Designing an antibody against a DUF2007 domain

A phenylalanine on one strand of the target stands out, with antibody side chains gathered around it in the starting design. The target is a DUF2007 domain-containing protein from Bacteroidota, and the binder is an antibody Fv.

Target sequence: MKDKLVNLVTYRYNHRAEILKDKLEEESIECFVTNASAFGQVIGFRVMVFEKDLEEAMKVYKHIQSLYEDHSTDVLEGPEEEEE

Starting design: VH: QVQLLESGGKLVKPGGSLRLSCAASGFTFSDYVMIWIRQAPGKGLEWISYINLNGSKIIYADSLMGRFTISRDNAKNSLYLQMNSLRTEDTAVYYCARRADISLIYSGYFEEDVHWGQGTLVTVSS VL: DIVMTQSPLSLPVTPGEPASISCRSSQSLQKGNRTPLLEWYLQKPGQSPQLLIYLTKVLDSGVPDRFSGSGSGTDFTLKISRVEAEDAGVYYCMQAFEFPWTFGGGTKVEIK

All structures and binding effects here are computed, and none has been tested experimentally. Numbering runs sequentially along each chain. Binder residues are marked heavy or light, and unmarked residues belong to the target. Each candidate is compared with the baseline, the best design so far.

Candidate 1. Problem: In CDR-H3, heavy S103 and heavy G108 make backbone hydrogen bonds, the first with S37 and the second with N7 and E80. Heavy Y109 lies against K4, V6 and E51, hydrogen-bonding to E51. What do heavy S103K, G108N and Y109F do to binding? Solution: They weaken predicted binding, and the model cannot place the antibody reliably. Phenylalanine lacks the hydroxyl for E51, though any of the replacements could be responsible.

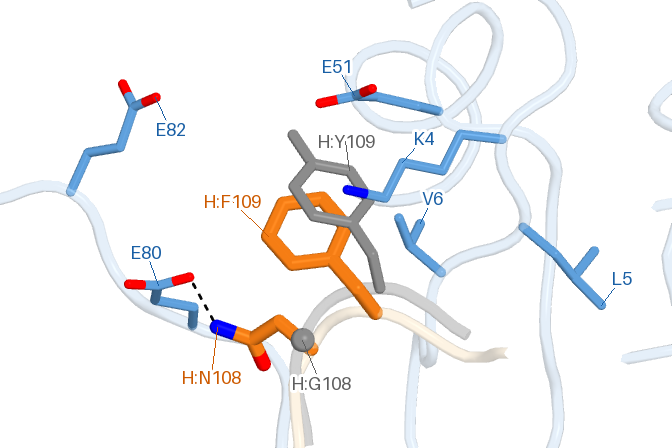
Heavy Y109F and G108N near V6, E51 and E80, with old side chains gray, new ones orange and target residues blue. Only one of the repeated predictions is pictured each time, with dashes for its possible hydrogen bonds; only those that persist from model to model count as bonds in the text.

Candidate 2. Problem: What happens if heavy Y109L alone replaces the tyrosine beside K4, V6 and E51? Solution: Predicted binding gets much weaker, with no dependable pose. Leucine is hydrophobic but offers neither a flat ring nor a hydroxyl, and this site probably uses both.

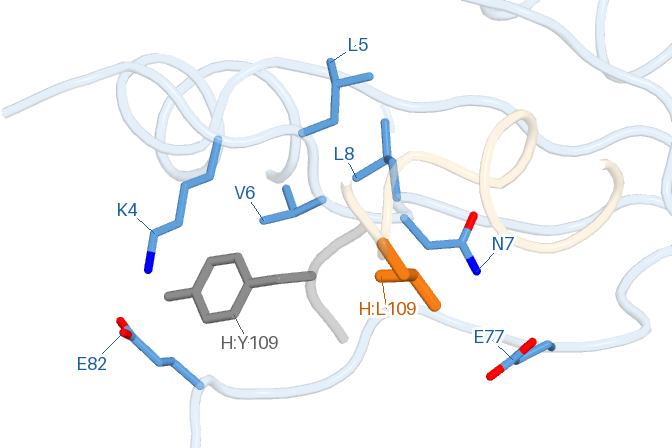
Heavy Y109L near K4, L5 and V6, overlaid on the earlier pose.

Candidate 3. Problem: Heavy S103 pairs its backbone with S37. Would heavy S103Q strengthen the grip? Solution: No, predicted binding stays roughly where it is, and the baseline stands. The glutamine's backbone bonds to R46 instead, while heavy L104 loses its R46 bond and heavy I105 leaves A36 and I43. This stretch seems able to trade contacts cheaply.

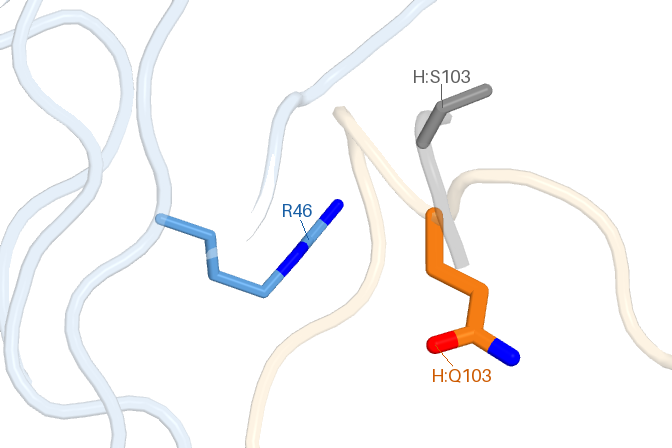
Heavy S103Q near R46, with the old binder overlaid on the new pose.

Candidate 4. Problem: Heavy L104 bonds to R46 through its backbone. Light R34 in CDR-L1 touches V33, T34 and F45 and hydrogen-bonds to N35, while light L55 in CDR-L2 meets F32. Which direction does binding move with heavy L104F, light R34I and light L55A? Solution: Sharply downward in the prediction, and the pose is uncertain. Alanine may leave a gap beside F32, but its effect is not isolated.

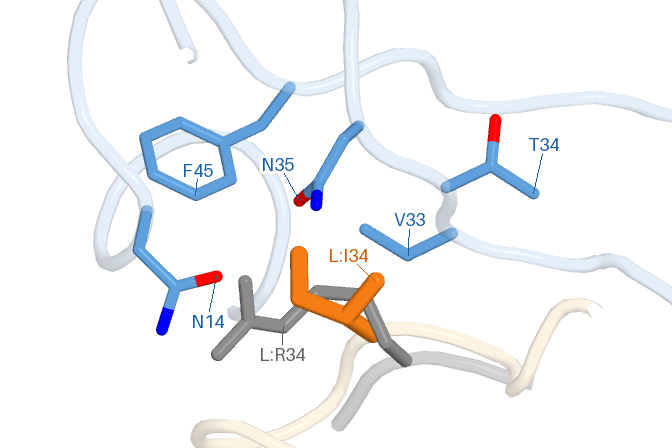
Light R34I near V33, T34, N35 and F45.

Candidate 5. Problem: Heavy I105 touches A36 and I43, light T35 hydrogen-bonds with the V33 backbone, and light L55 meets F32. Can I order heavy I105V, light T35H and light L55M without losing binding? Solution: No, binding is expected to drop steeply, and no reliable complex emerges. Histidine may be unable to copy threonine's short reach to the strand, though the other replacements could matter too.

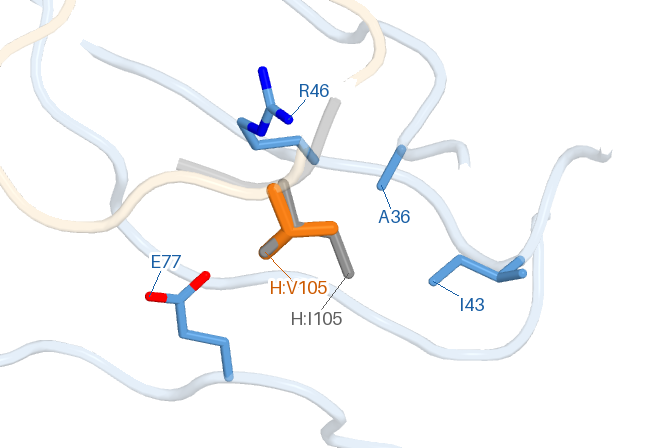
Heavy I105V near A36, I43 and R46.

Candidate 6. Problem: Heavy G108 reaches N7 and E80 through its backbone alone. Predict the consequence of heavy G108Y for target engagement. Solution: Probably stronger engagement, and this becomes the baseline. Tyrosine keeps the N7 bond and settles against V6, L54, E80 and E82. The E80 hydrogen bonds from this position and heavy S107 disappear, as does heavy I105's contact with I43. Covering hydrophobic surface that glycine leaves bare likely outweighs those losses.

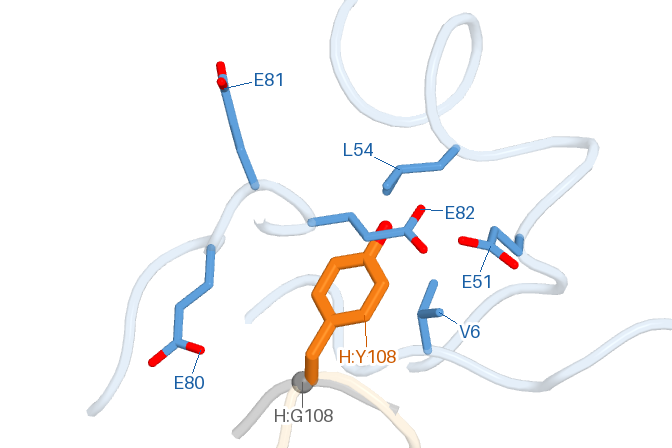
Heavy G108Y near V6, L54, E80 and E82.

Candidate 7. Problem: Heavy I102 has a backbone bond to R46, heavy I105 now only grazes the target, and light V58 rests against F32 and F50. What do heavy I102W, heavy I105G and light V58M do to binding? Solution: They greatly weaken predicted binding, leaving the pose unresolved. Glycine might loosen the loop, or methionine might crowd the aromatic rings.

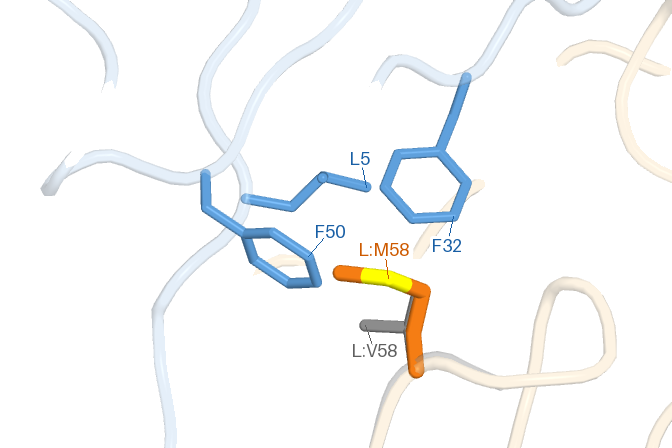
Light V58M near L5, F32 and F50, overlaid on the earlier pose.

Candidate 8. Problem: In this baseline, light L55 only brushes L5, F32, T34 and M48. What happens with light L55I? Solution: Predicted binding gets far weaker. Yet isoleucine sits against F32 and heavy I105 regains I43, so the contacts do not explain the loss. Branching closer to the backbone may strain the loop.

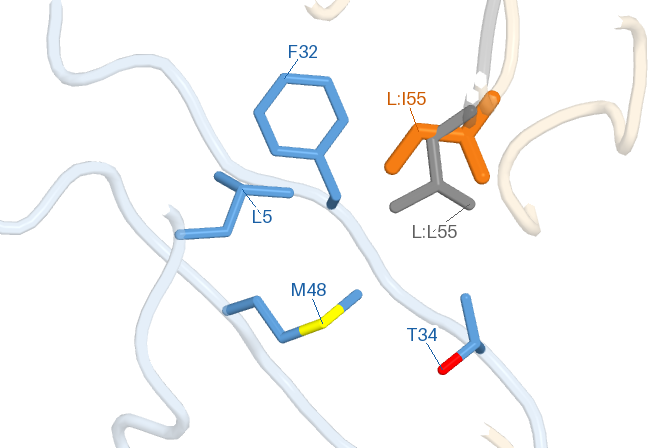
Light L55I near L5, F32, T34 and M48.

Candidate 9. Problem: Heavy Y108 covers V6 and L54, light N33 touches E18 and K21 on a helix, and light R34 spans V33 to N35 and F45. Would heavy Y108R, light N33Y and light R34G strengthen the grip? Solution: No, the modelled grip weakens severely, with no trustworthy placement. Giving up both the heavy-chain ring and the side chain beside F45 may contribute.

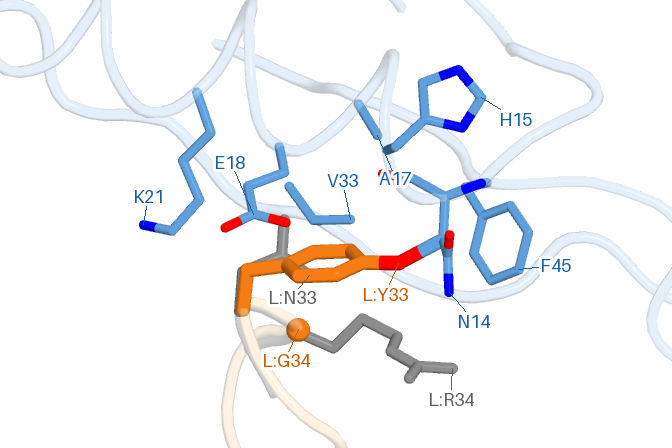
Light N33Y and R34G near E18, K21, V33 and F45.

Candidate 10. Problem: Heavy S107 has a backbone bond to N7, heavy Y109 engages K4, V6 and E51, and light N33 meets E18 and K21. Which direction does binding move with heavy S107R, heavy Y109L and light N33S? Solution: Far downward, by prediction, and the pose is unsettled. Heavy Y109L is costly alone and may suffice to explain this.

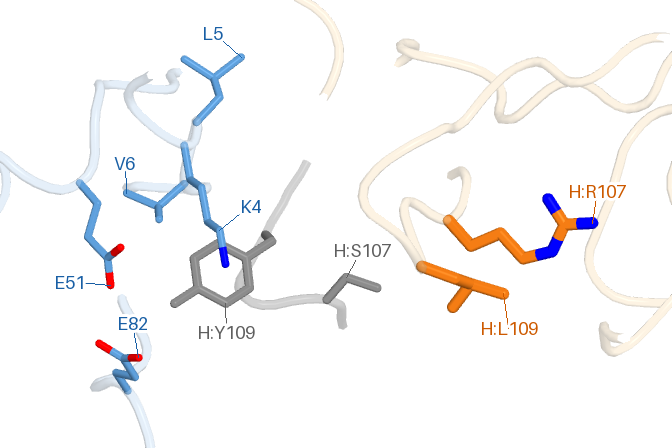
Heavy Y109L and S107R near K4, V6 and E51, overlaid on the earlier pose.

Candidate 11. Problem: Light N33 lies against E18 and K21. Can I order light N33R without losing binding? Solution: No, binding likely drops a long way, and the model finds no convincing arrangement. Arginine could in principle pair with E18, but may be too long here or repelled by K21.

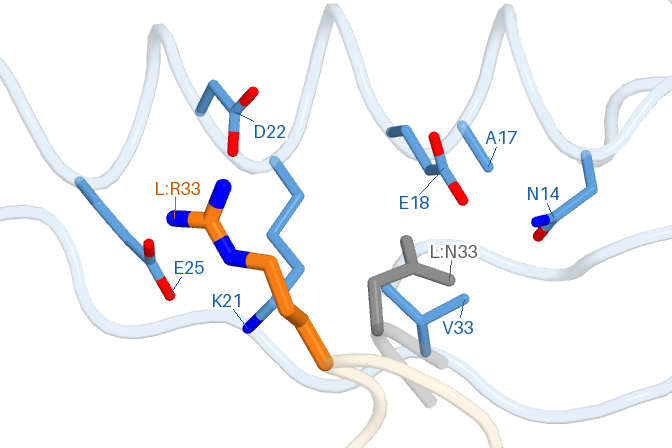
Light N33R near E18, K21 and D22, overlaid on the earlier pose.

Candidate 12. Problem: At that same contact with E18 and K21, predict the consequence of light N33V. Solution: Probably no change in engagement, so the baseline stays. Valine additionally touches N14, A17 and V33, while light R34 slips off V33 and F45 toward N35. A compact side chain seems to fit, with its gains perhaps offset next door.

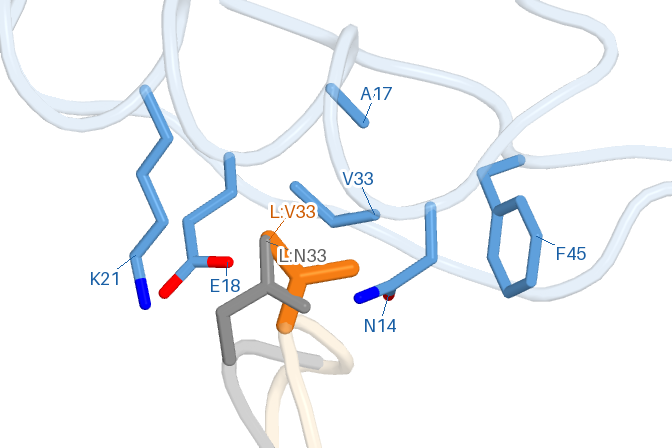
Light N33V near N14, A17, E18, K21 and V33.

Candidate 13. Problem: Heavy I102 bonds to R46 through its backbone, light N33 meets E18 and K21, and light R34 touches V33, T34 and F45 and bonds to N35. What do heavy I102Y, light N33V and light R34V do to binding? Solution: They strengthen predicted binding, and all enter the baseline. Heavy Y102 keeps the R46 bond, light V33 contacts A17, E18, K21 and V33, and light V34 retains only F45. Heavy I105 regains I43. The paired valines may suit this partly hydrophobic patch, but no single replacement can be credited.

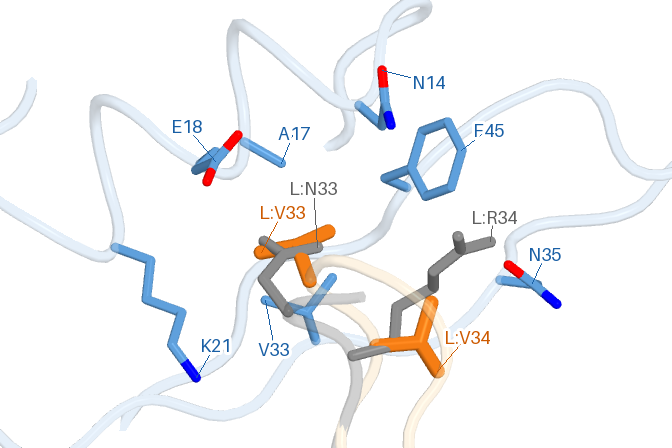
Light N33V and R34V near A17, K21, V33 and F45.

Candidate 14. Problem: Heavy L104 skims R46, heavy Y109 bonds to E51, and light L55 touches F32 and T34. What happens with heavy L104M, heavy Y109F and light L55E? Solution: Predicted binding gets much weaker, and the placement is doubtful. Losing the hydroxyl and pressing a negative charge against F32 are both plausible causes.

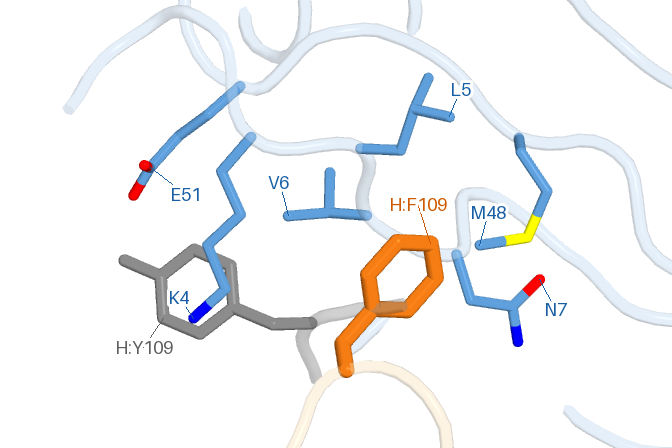
Heavy Y109F near K4, V6 and E51.

Candidate 15. Problem: Heavy L104 hardly reaches R46, heavy I105 touches I43 and E77, and light T35 bonds with the V33 backbone. Would heavy L104A, heavy I105P and light T35H strengthen the grip? Solution: No, the predicted grip weakens. Neither heavy-chain replacement holds steady contact. Histidine touches F32 and keeps the backbone pairing with V33 but loses threonine's additional hydrogen bond. Either loss could contribute.

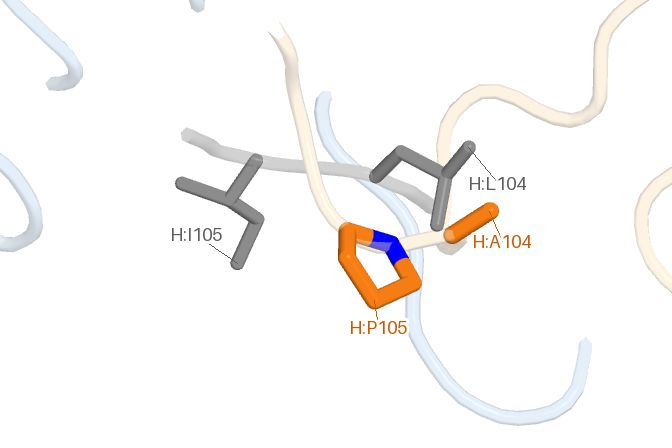
Heavy I105P and L104A, with the old binder overlaid on the new pose.

Candidate 16. Problem: Heavy Y109 engages K4, V6 and E51, framework residue light Y54 grazes L5, and light K57 touches F32 and forms a salt bridge with E30. Which direction does binding move with heavy Y109Q, light Y54V and light K57P? Solution: Steeply downward in the model. Glutamine merely brushes L5, valine makes no lasting contact, and proline keeps F32 without the salt bridge. Light L59 gains K2, but contacts elsewhere with E77, T34 and F32 vanish. Losing the tyrosine's contacts and the charge pair together probably matters.

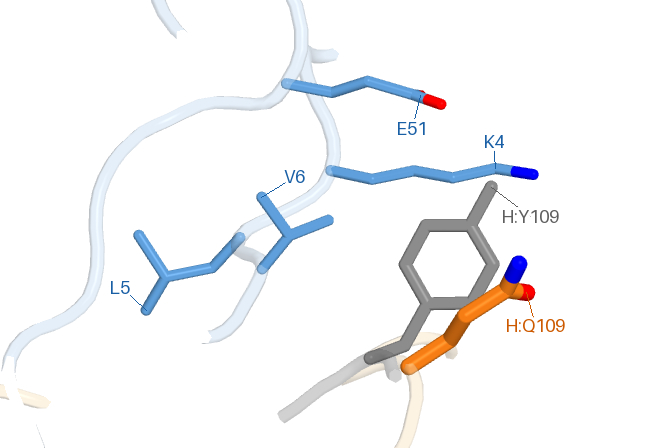
Heavy Y109Q near K4, L5, V6 and E51.

Candidate 17. Problem: Heavy V33 in CDR-H1, heavy K57 in CDR-H2 and light F97 in CDR-L3 have no steady target contact. Can I order heavy V33I, heavy K57E and light F97L without losing binding? Solution: Yes, binding is predicted to improve, and all are carried forward. The new residues also stay off the target, and heavy I105 loses I43, so contacts offer no explanation. An indirect effect on loop shape is possible.

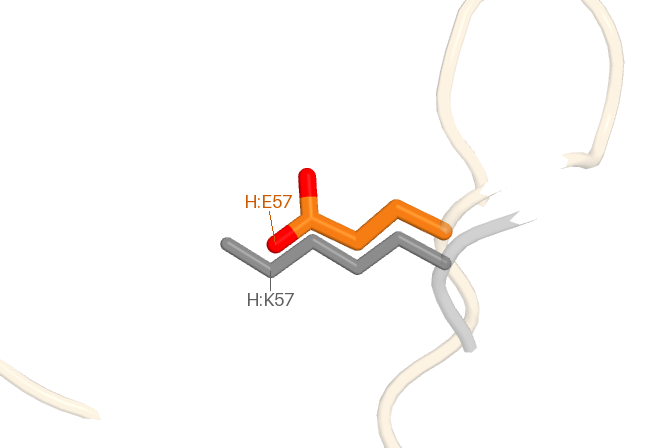
Heavy K57E, with no target residue close enough to draw.

Candidate 18. Problem: Heavy E112 in CDR-H3 makes no lasting target contact. Predict the consequence of heavy E112Q. Solution: Probably no change in engagement, and the baseline stays. Glutamine also remains clear, although heavy S103 regains its S37 bond and heavy I105 meets R46. This charge seems to matter little.

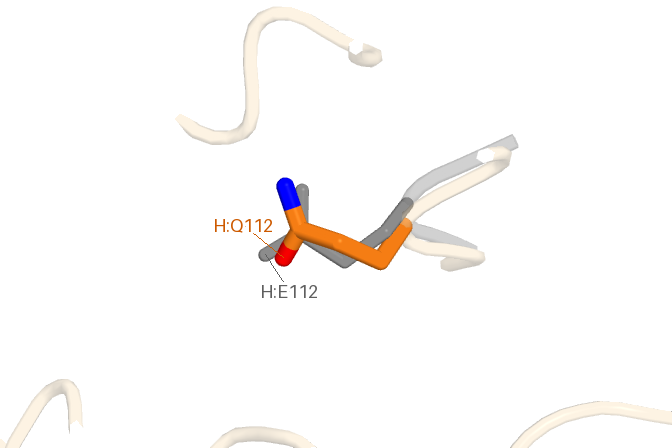
Heavy E112Q, with no target residue close enough to draw.

The best design is candidate 17, predicted to bind far better than the start, with a confidently modelled interface. It carries heavy V33I, K57E, I102Y and G108Y, and light N33V, R34V and F97L.

Final design: VH: QVQLLESGGKLVKPGGSLRLSCAASGFTFSDYIMIWIRQAPGKGLEWISYINLNGSEIIYADSLMGRFTISRDNAKNSLYLQMNSLRTEDTAVYYCARRADYSLIYSYYFEEDVHWGQGTLVTVSS VL: DIVMTQSPLSLPVTPGEPASISCRSSQSLQKGVVTPLLEWYLQKPGQSPQLLIYLTKVLDSGVPDRFSGSGSGTDFTLKISRVEAEDAGVYYCMQALEFPWTFGGGTKVEIK

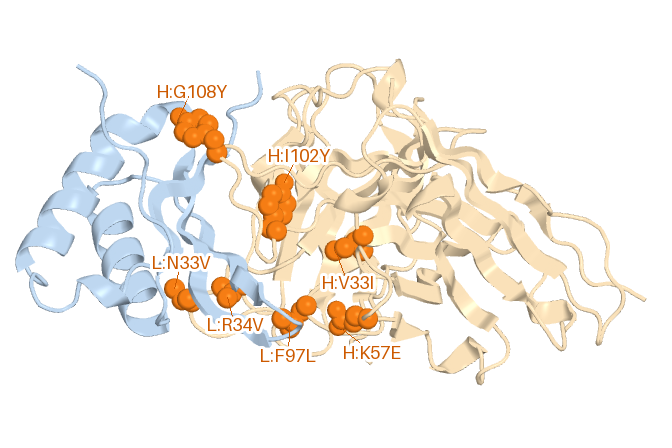
The final complex, with the target pale blue, the binder pale orange and side chains differing from the start as orange spheres.

The predictions favor a CDR-H3 that pairs its backbone with L5 and N7 and presents aromatic side chains. Heavy Y108 and Y109 both cover V6 and hydrogen-bond to E51 in the final model, while heavy F110 meets L5, T34 and M48. Around F32, the favored arrangement has hydrophobic light L55 and V58, with positively charged light K57 reaching E30. In CDR-L1, compact valines at light 33 and 34 fit against the helix and F45, and the hydroxyl-bearing light T35 bonds to the V33 backbone.

The clearest things to avoid are leucine at heavy 109, isoleucine at light 55 and arginine at light 33, each predicted to be very costly alone. Glutamine appears tolerated at heavy 103 and 112, without a predicted gain.